Mutating a minibinder against a bacterial copper chaperone

The target was a copper chaperone from Alphaproteobacteria, or possibly one domain of it. The site covered parts of its helices, together with an adjoining loop and strand.

Target sequence: MLTLKVSGMSCGHCAQTVTKAVEALPSVERALVDLKEGQVTVEGDADESTVRQAIEDAGYEVQGRA

Starting minibinder, 79 residues: SSEEDERLVAILTRLKKRVARKIYPVKVRMRARRAAGEATEESEREARRRLRALMPIYDALWDEYERARRRLRRRAAAQ

This is the structural model for those sequences.
């Protein structure tokens, strides 16, 4: 299980966009966004660099592991 | 019902992952070509055309999946 700190997620639409983008990765089972903490928790076998790329492609910045 | 939504979540999970497995290689190949300086206007257009065909399917499956999961969460909270 991987948890990343992500900046730029300010609303429910942002959370859904990030969730949908991360869950499009074949190795991801589920992505859970915590808007209050600015975090994305990822279930599955995806590595950090792959998840980071997906989030950044969606227009958000990954700041590191939480 | 909860049983119907659980079954629907399972089916939609399998279907959206199948589509995601078609989408992901297109994105990876496109990114690799750009990084190697081998991307062409034609190769970029082909990749975008492929994604334009596949992404709406994934989006629709994901939206239905999320609706079913939301119903399950509402039922669990009511009990």
């Amino acid at each position: 299980m991987l948890t990343l700190k992500v900046s730029g997620m300010s609303c429910g639409h942002c959370a859904q966009t990030v969730t949908k983008a991360v869950e499009a990765l074949p190795s991801v089972e589920r992505a859970l966004v915590d808007l209050k903490e600015g975090q994305v928790t990822v279930e599955g076998d995806a590595d950090e660099s792959t998840v980071r790329q997906a989030i950044e492609d969606a227009g958000y910045e990954v700041q590191g592991r939480a | 019902s909860s049983e119907e939504d659980e079954r629907l979540v399972a089916i939609l999970t399998r279907l959206k992952k199948r589509v995601a497995r078609k989408i992901y290689p297109v994105k990876v190949r496109m990114r690799a070509r750009r990084a190697a300086g081998e991307a062409t206007e034609e190769s970029e257009r082909e990749a975008r055309r492929r994604l334009r065909a596949l992404m709406p399917i994934y989006d629709a499956l994901w939206d239905e999946y999320e609706r079913a999961r939301r119903r399950l969460r509402r039922r669990a909270a009511a009990q």

The target presented a small nonpolar patch, A24, L25 and P26, bordered by the charged K20, E23, E29, R30 and D57. The starting binder met it with A20, R21 and Y24 from its first helix, while its second helix laid Y58 and W62 around target K20 and E23. All structures and outcomes here came from prediction, and none was measured at the bench. Each candidate was built on and compared with the baseline, the best design up to that point.

1. R21Y/Y58Q/D59E lowered computed binding. In the baseline, binder R21 rested on target P26, and binder D59 only grazed target K20. Binder Y58 lay against target K20 and A24 and hydrogen-bonded to the backbone there. Losing that ring was a plausible cost, but the candidate had no reliable pose from which to read new contacts.

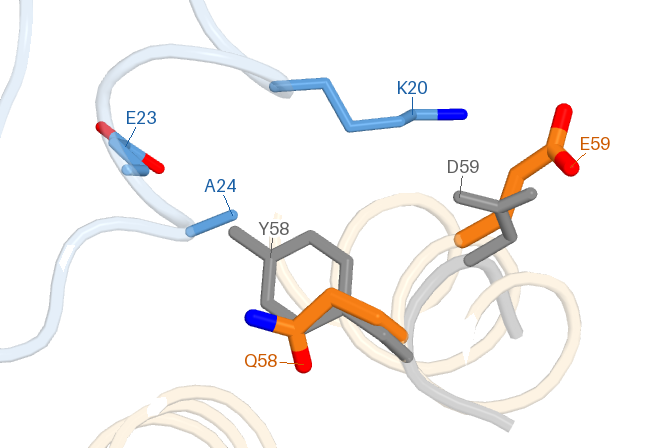
Y58Q and D59E overlaid on the earlier pose, with old side chains in gray, new ones in orange, and target K20, E23 and A24 in blue. These views use one predicted model apiece and draw its polar contacts as dashes; the text follows the consensus of the predictions, so the two can differ.

2. K16R/R21L/D63H had a negative predicted effect. Binder K16 had just reached target E23, and binder R21 had leaned on target P26. D63, on the binder's second helix, had formed a salt bridge with target K20, which a mostly neutral histidine would replace poorly. That remained an inference, since the new complex was uncertain.

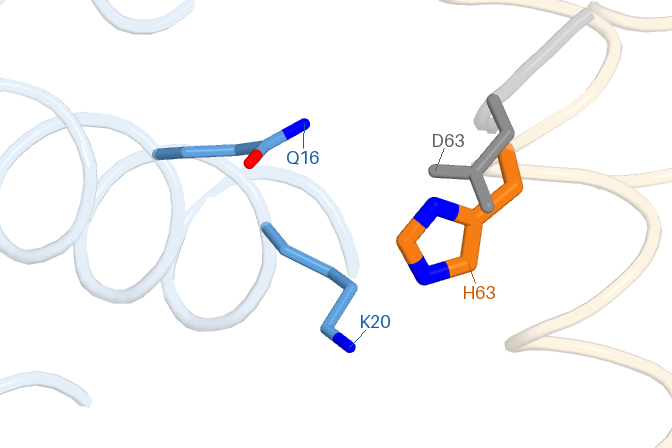
Binder D63H beside target Q16 and K20.

3. With K16R/D59V/W62F, computed binding fell sharply. Binder K16 and D59 had been marginal contacts, but W62 had covered target Q16, T19 and K20 and hydrogen-bonded to E23. Phenylalanine cannot donate that bond, and valine removed a negative charge near target K20. Either may have mattered, though no dependable pose emerged to show it.

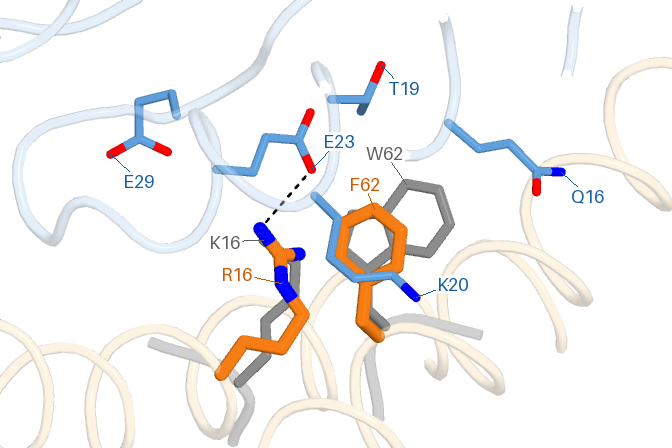
Binder W62F and K16R with target Q16, T19, K20, E23 and E29.

4. The predicted effect of K16M/D63L was strongly negative. Both mutations exchanged a charge for a nonpolar side chain, and the binder's placement became uncertain. Binder K16 had hardly touched target E23, so the likelier cost was the salt bridge between binder D63 and target K20, which leucine cannot make.

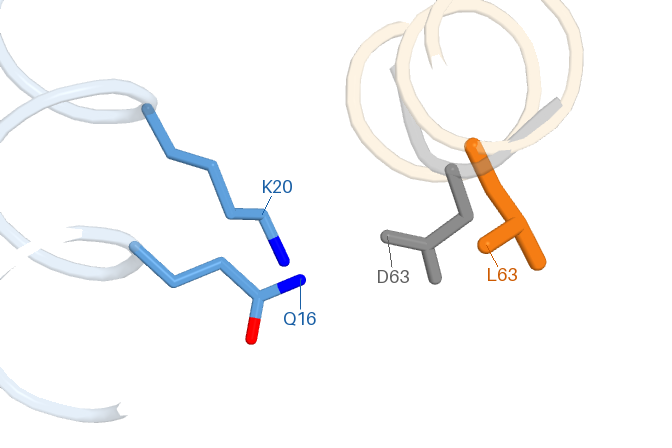
Binder D63L near target Q16 and K20.

5. Y24I/W62H/R69Q sent computed binding down. Binder Y24 had lain across target L25, P26 and T50, and binder W62 along the target helix bearing K20. Glutamine at binder 69 removed a like charge near target R30, which should have been welcome. Shrinking two large aromatic residues perhaps outweighed that relief, but the new contacts could not be assigned.

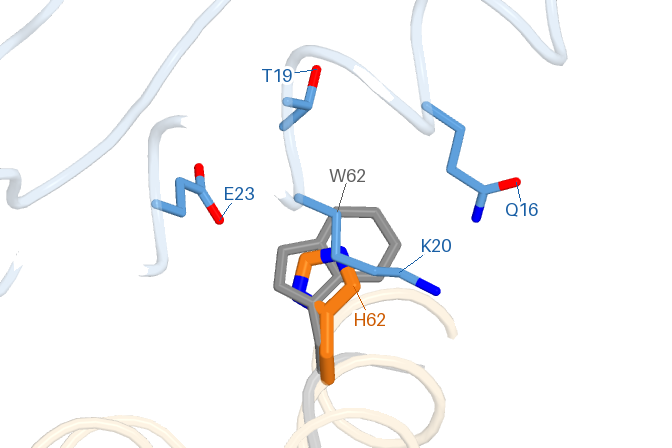
Binder W62H laid onto the earlier pose, with target Q16, T19, K20 and E23.

6. K16G/Y58Q/R69A produced a large drop in computed binding and left no trustworthy pose. Alanine removed the repulsion from target R30, but glutamine again took away the binder ring lying on target K20 and A24. Glycine, with its flexible backbone, may also have loosened the binder's first helix.

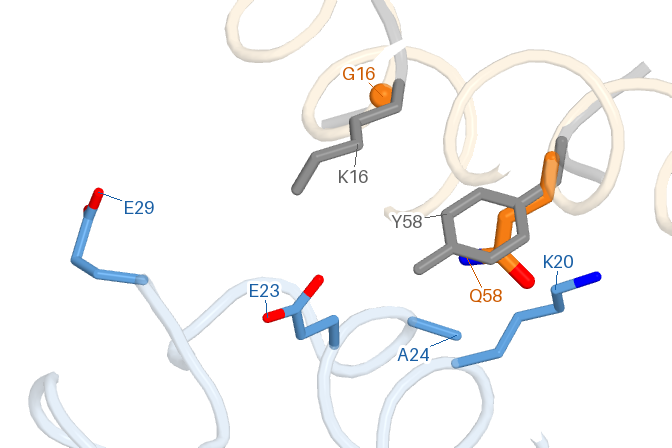
Binder Y58Q and K16G on the earlier pose, near target K20, E23, A24 and E29.

7. For Y58H/D59S/D63L, computed binding went far down. All three positions lay on the binder's second helix facing target K20, where Y58 had supplied packing, D63 a salt bridge and D59 a glancing contact. The new arrangement was unresolved, but a smaller, more polar ring and the loss of both carboxylates probably left that lysine poorly accommodated.

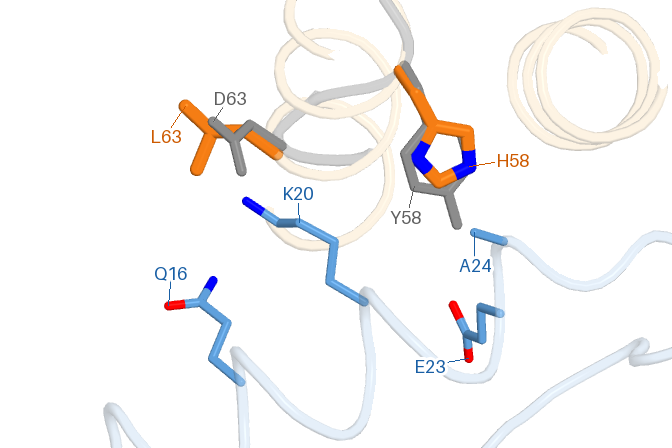
Binder Y58H and D63L overlaid on the earlier pose, with target Q16, K20, E23 and A24.

8. K17L/W62S had a strongly negative predicted effect. Leucine could not keep the salt bridge from binder K17 to target E29, and serine was too short to cover target Q16, T19 and K20 as tryptophan had. Each binder helix thus presumably lost a point of attachment, and the complex could not be modelled with confidence.

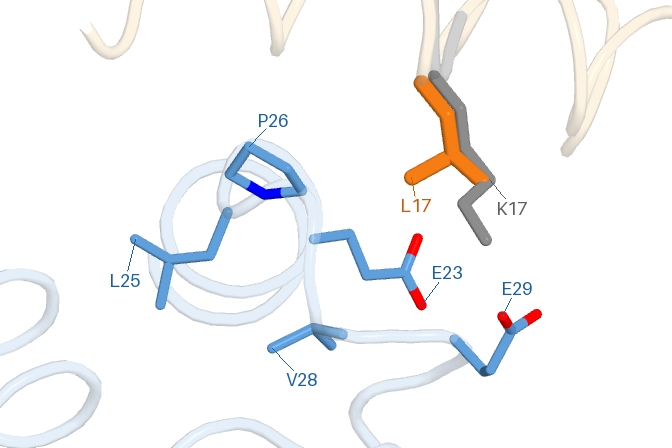
Binder K17L on the earlier pose, beside target E23, L25, P26, V28 and E29.

9. R31L/W62Y cut computed binding steeply. R31, on the binder's first helix, had rested against target Q53 and paired with target D57, a charge interaction unavailable to leucine. Tyrosine kept binder position 62 aromatic but would offer target E23 a differently placed donor. Without a credible pose, the two costs could not be told apart.

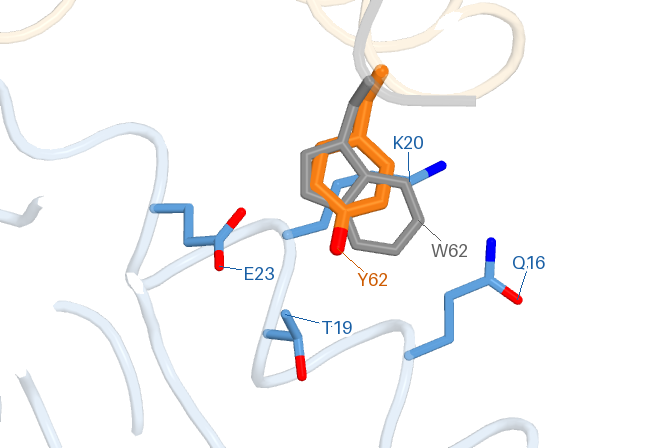
Binder W62Y with target Q16, T19, K20 and E23.

10. K16R/Y58F/R69Y raised computed binding greatly, and all three mutations entered the baseline. Where lysine had only brushed target E23, binder R16 lay against it and hydrogen-bonded to the backbone of target E23 and E29. Binder F58 gave up tyrosine's backbone hydrogen bonds yet packed against target K20, E23 and A24, suggesting that the ring mattered more than the hydroxyl. Binder Y69 rested on target R30, replacing a repulsion with a contact. Elsewhere, binder A20 reached target P26, and binder D59 gained packing and a salt bridge with target K20. No single mutation could take the credit, and K16R had already appeared in two losing candidates.

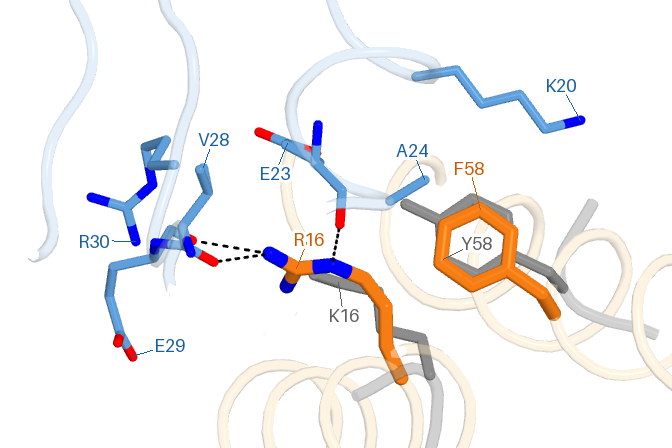
Binder Y58F and K16R among target K20, E23, A24, V28, E29 and R30.

11. With R16I/Y24Q, the predicted effect was large and negative. Isoleucine at binder 16 had no side-chain donors for the backbone of target E23 and E29. Glutamine at binder 24 put a flexible polar group where a ring had covered target L25, P26 and T50. Both were plausible losses, although the binder's new position was too uncertain to confirm them.

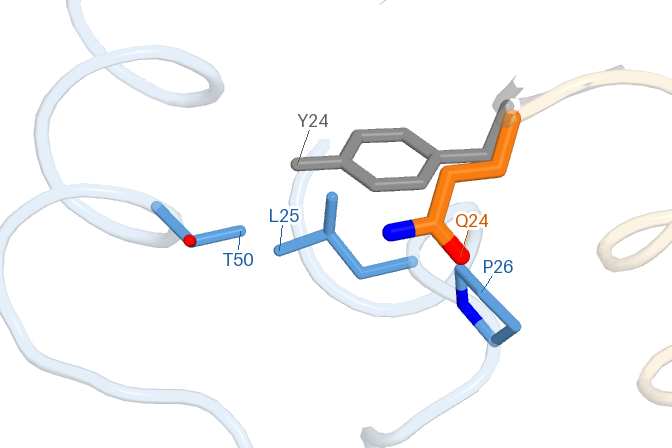
Binder Y24Q laid onto the earlier pose, against target L25, P26 and T50.

12. M30R/W62L/Y65R moved computed binding up and became the baseline. Binder L62 packed against target K20 and E23, giving up tryptophan's hydrogen bond and its reach to target Q16 and T19. Binder R65 formed a salt bridge with target E23, which tyrosine had only skimmed, and this new partner for the glutamate may have made tryptophan dispensable. Binder position 30 made no lasting target contact before or after. Binder T13 also settled against target E29, while binder D59 lost its packing on target K20 but kept the salt bridge.

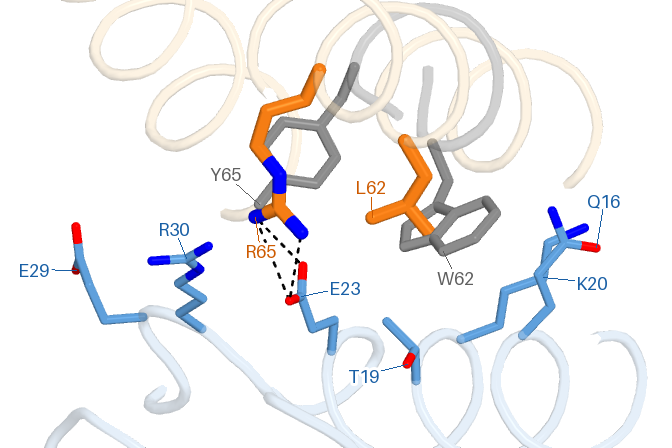
Binder W62L and Y65R with target Q16, T19, K20, E23, E29 and R30.

13. R18E/A20S had a positive predicted effect, and both mutations were carried forward. Binder S20 kept alanine's fit against target A24 and P26 and added a hydrogen bond to the backbone of target E23. Binder R16 gained a backbone bond to target L25, while binder L62 lost touch with target E23. Serine looked the likelier contributor, since binder position 18 had no steady target contact in either form, but an indirect effect of the charge reversal remained possible.

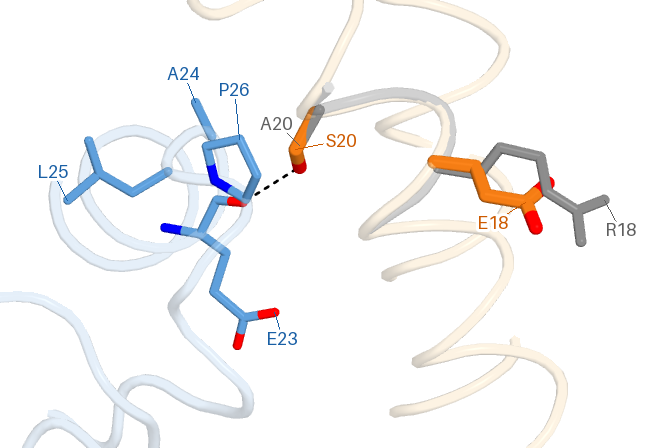
Binder A20S and R18E, shown with target E23, A24, L25 and P26.

14. After S20L/R21Y/F58Y, computed binding dropped a long way. Leucine removed the hydroxyl linking binder S20 to the target E23 backbone and probably crowded target A24 and P26. Tyrosines replaced binder R21, which had lain on target P26, and binder F58, which had covered target K20, E23 and A24. No reliable pose showed how the added bulk would sit.

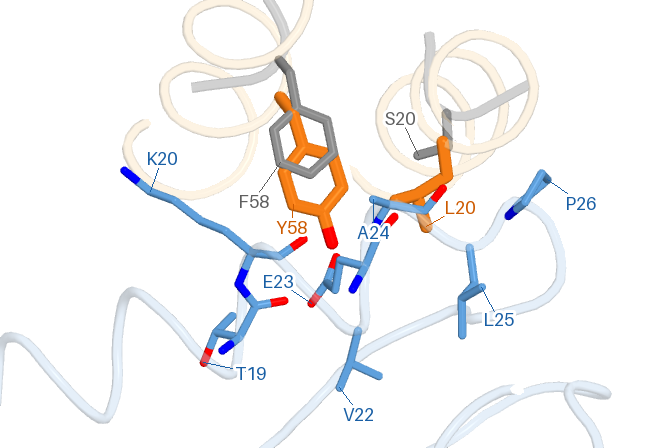
Binder S20L and F58Y on the earlier pose, with target residues including K20, E23, A24 and P26.

15. R16F/F58Y/R73Y was strongly negative for predicted binding. In the baseline, binder R16 paired with target E23 and hydrogen-bonded to the backbone of target E23, L25, V28 and E29. Phenylalanine could do neither. That loss, perhaps with the hydroxyl restored at binder 58, apparently outweighed removing binder R73's like charge near target R30. The new contacts were undetermined.

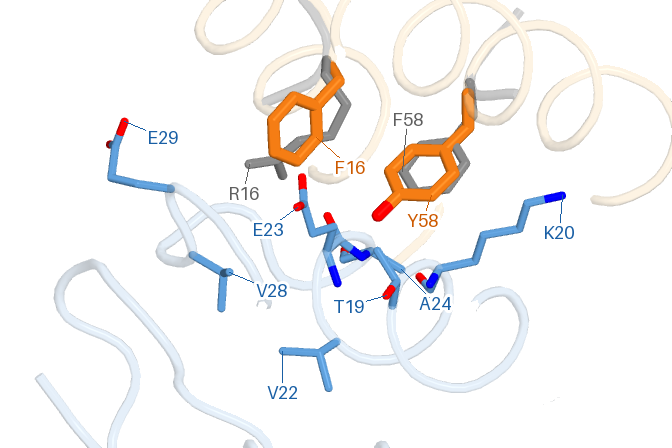
Binder R16F and F58Y overlaid on the earlier pose, with target residues including K20, E23, A24, V28 and E29.

16. R65S/Y69R brought a steep fall in computed binding, with no well-defined complex. Binder R65 had held target E23 by a salt bridge and reached the backbone of target E29, both probably beyond serine's span. Arginine at binder 69 removed the ring lying on target R30 and presumably brought back the original repulsion.

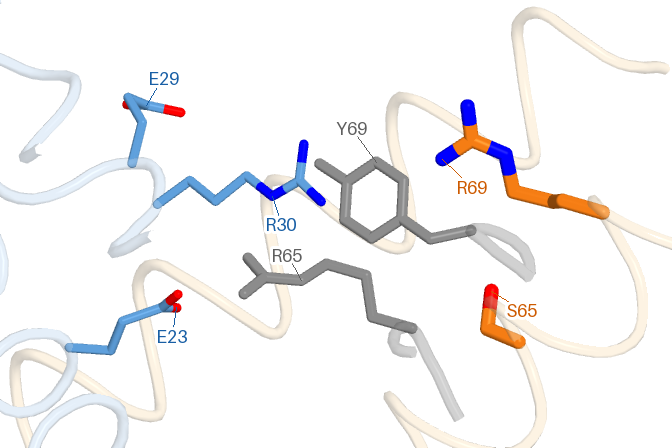
Binder R65S and Y69R on the earlier pose, facing target E23, E29 and R30.

17. With R16K/D59W/Y69Q, computed binding was far lower. Lysine kept the charge at binder 16 but lacked the broad guanidinium group that had spanned the target backbone between E23 and E29. Tryptophan ruled out binder D59's salt bridge to target K20, and glutamine removed the ring on target R30. The pose was uncertain, and any of the three could have contributed.

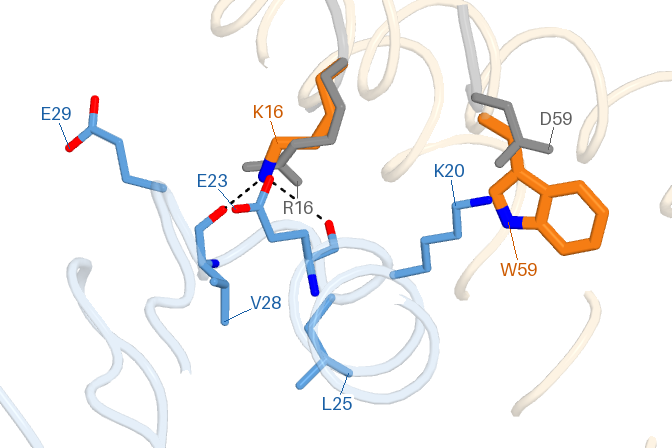
Binder R16K and D59W with target K20, E23, L25, V28 and E29.

18. K17R/R65Q had a large negative predicted effect. Binder K17 had packed and paired with target E29, which arginine could in principle still do. Neutral glutamine at binder 65 could not keep the salt bridge to target E23, making it the more obvious suspect, though there was no dependable pose to check.

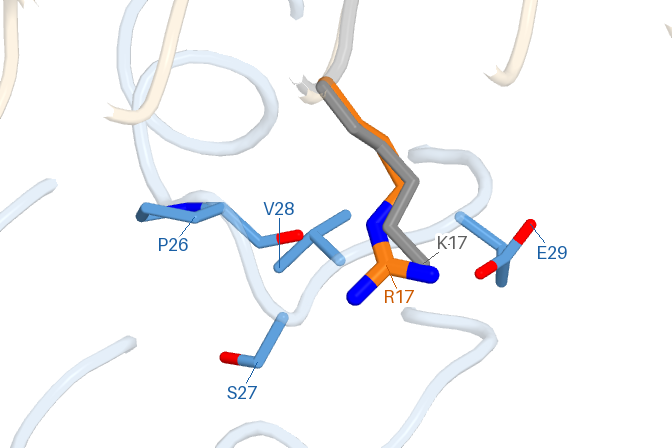
Binder K17R laid onto the earlier pose, beside target P26, S27, V28 and E29.

The best design overall was candidate 13, carrying K16R/R18E/A20S/M30R/Y58F/W62L/Y65R/R69Y. Its computed binding was far above that of the start, and its interface was predicted with confidence.

Final sequence: SSEEDERLVAILTRLRKEVSRKIYPVKVRRRARRAAGEATEESEREARRRLRALMPIFDALLDERERAYRRLRRRAAAQ

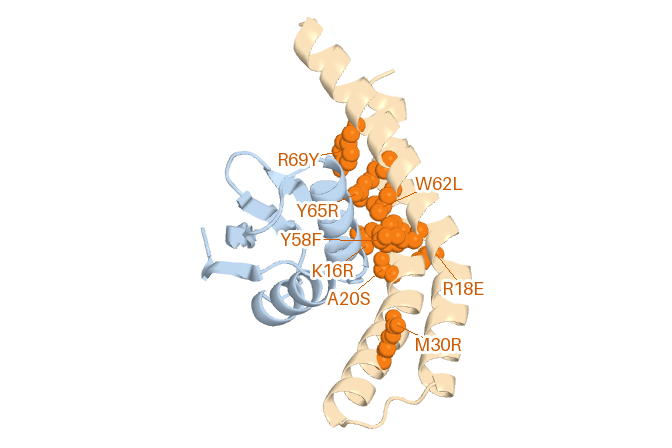
The whole final complex, with the target in pale blue, the binder in pale orange and side chains that differ from the start as orange spheres.

The predictions favored a compact nonpolar contact surrounded by matched charges, though every mutation came in a group and the preferences at single positions were inferred. On the binder's first helix, they favored arginine at 16 to engage target E23 and the nearby backbone, and a small hydrogen-bonding residue at 20 beside target A24 and P26. Binder R21 and the ring of Y24 covered the target loop, flanked by binder T13 and K17 at target E29 and binder R31 at target Q53 and D57.

On the binder's second helix, the favored set was phenylalanine at 58 and leucine at 62 against target K20, with the acids at 59 and 63 retained, although only D59 kept a salt bridge in the final model. Arginine at binder 65 suited target E23, and tyrosine at binder 69 suited target R30. Computed binding went down in candidates that put bulk at binder 20, gave up the large rings at 24 or 58, replaced the arginines at 16 or 65, removed partners of the target's charged residues, or returned a positive charge to binder 69.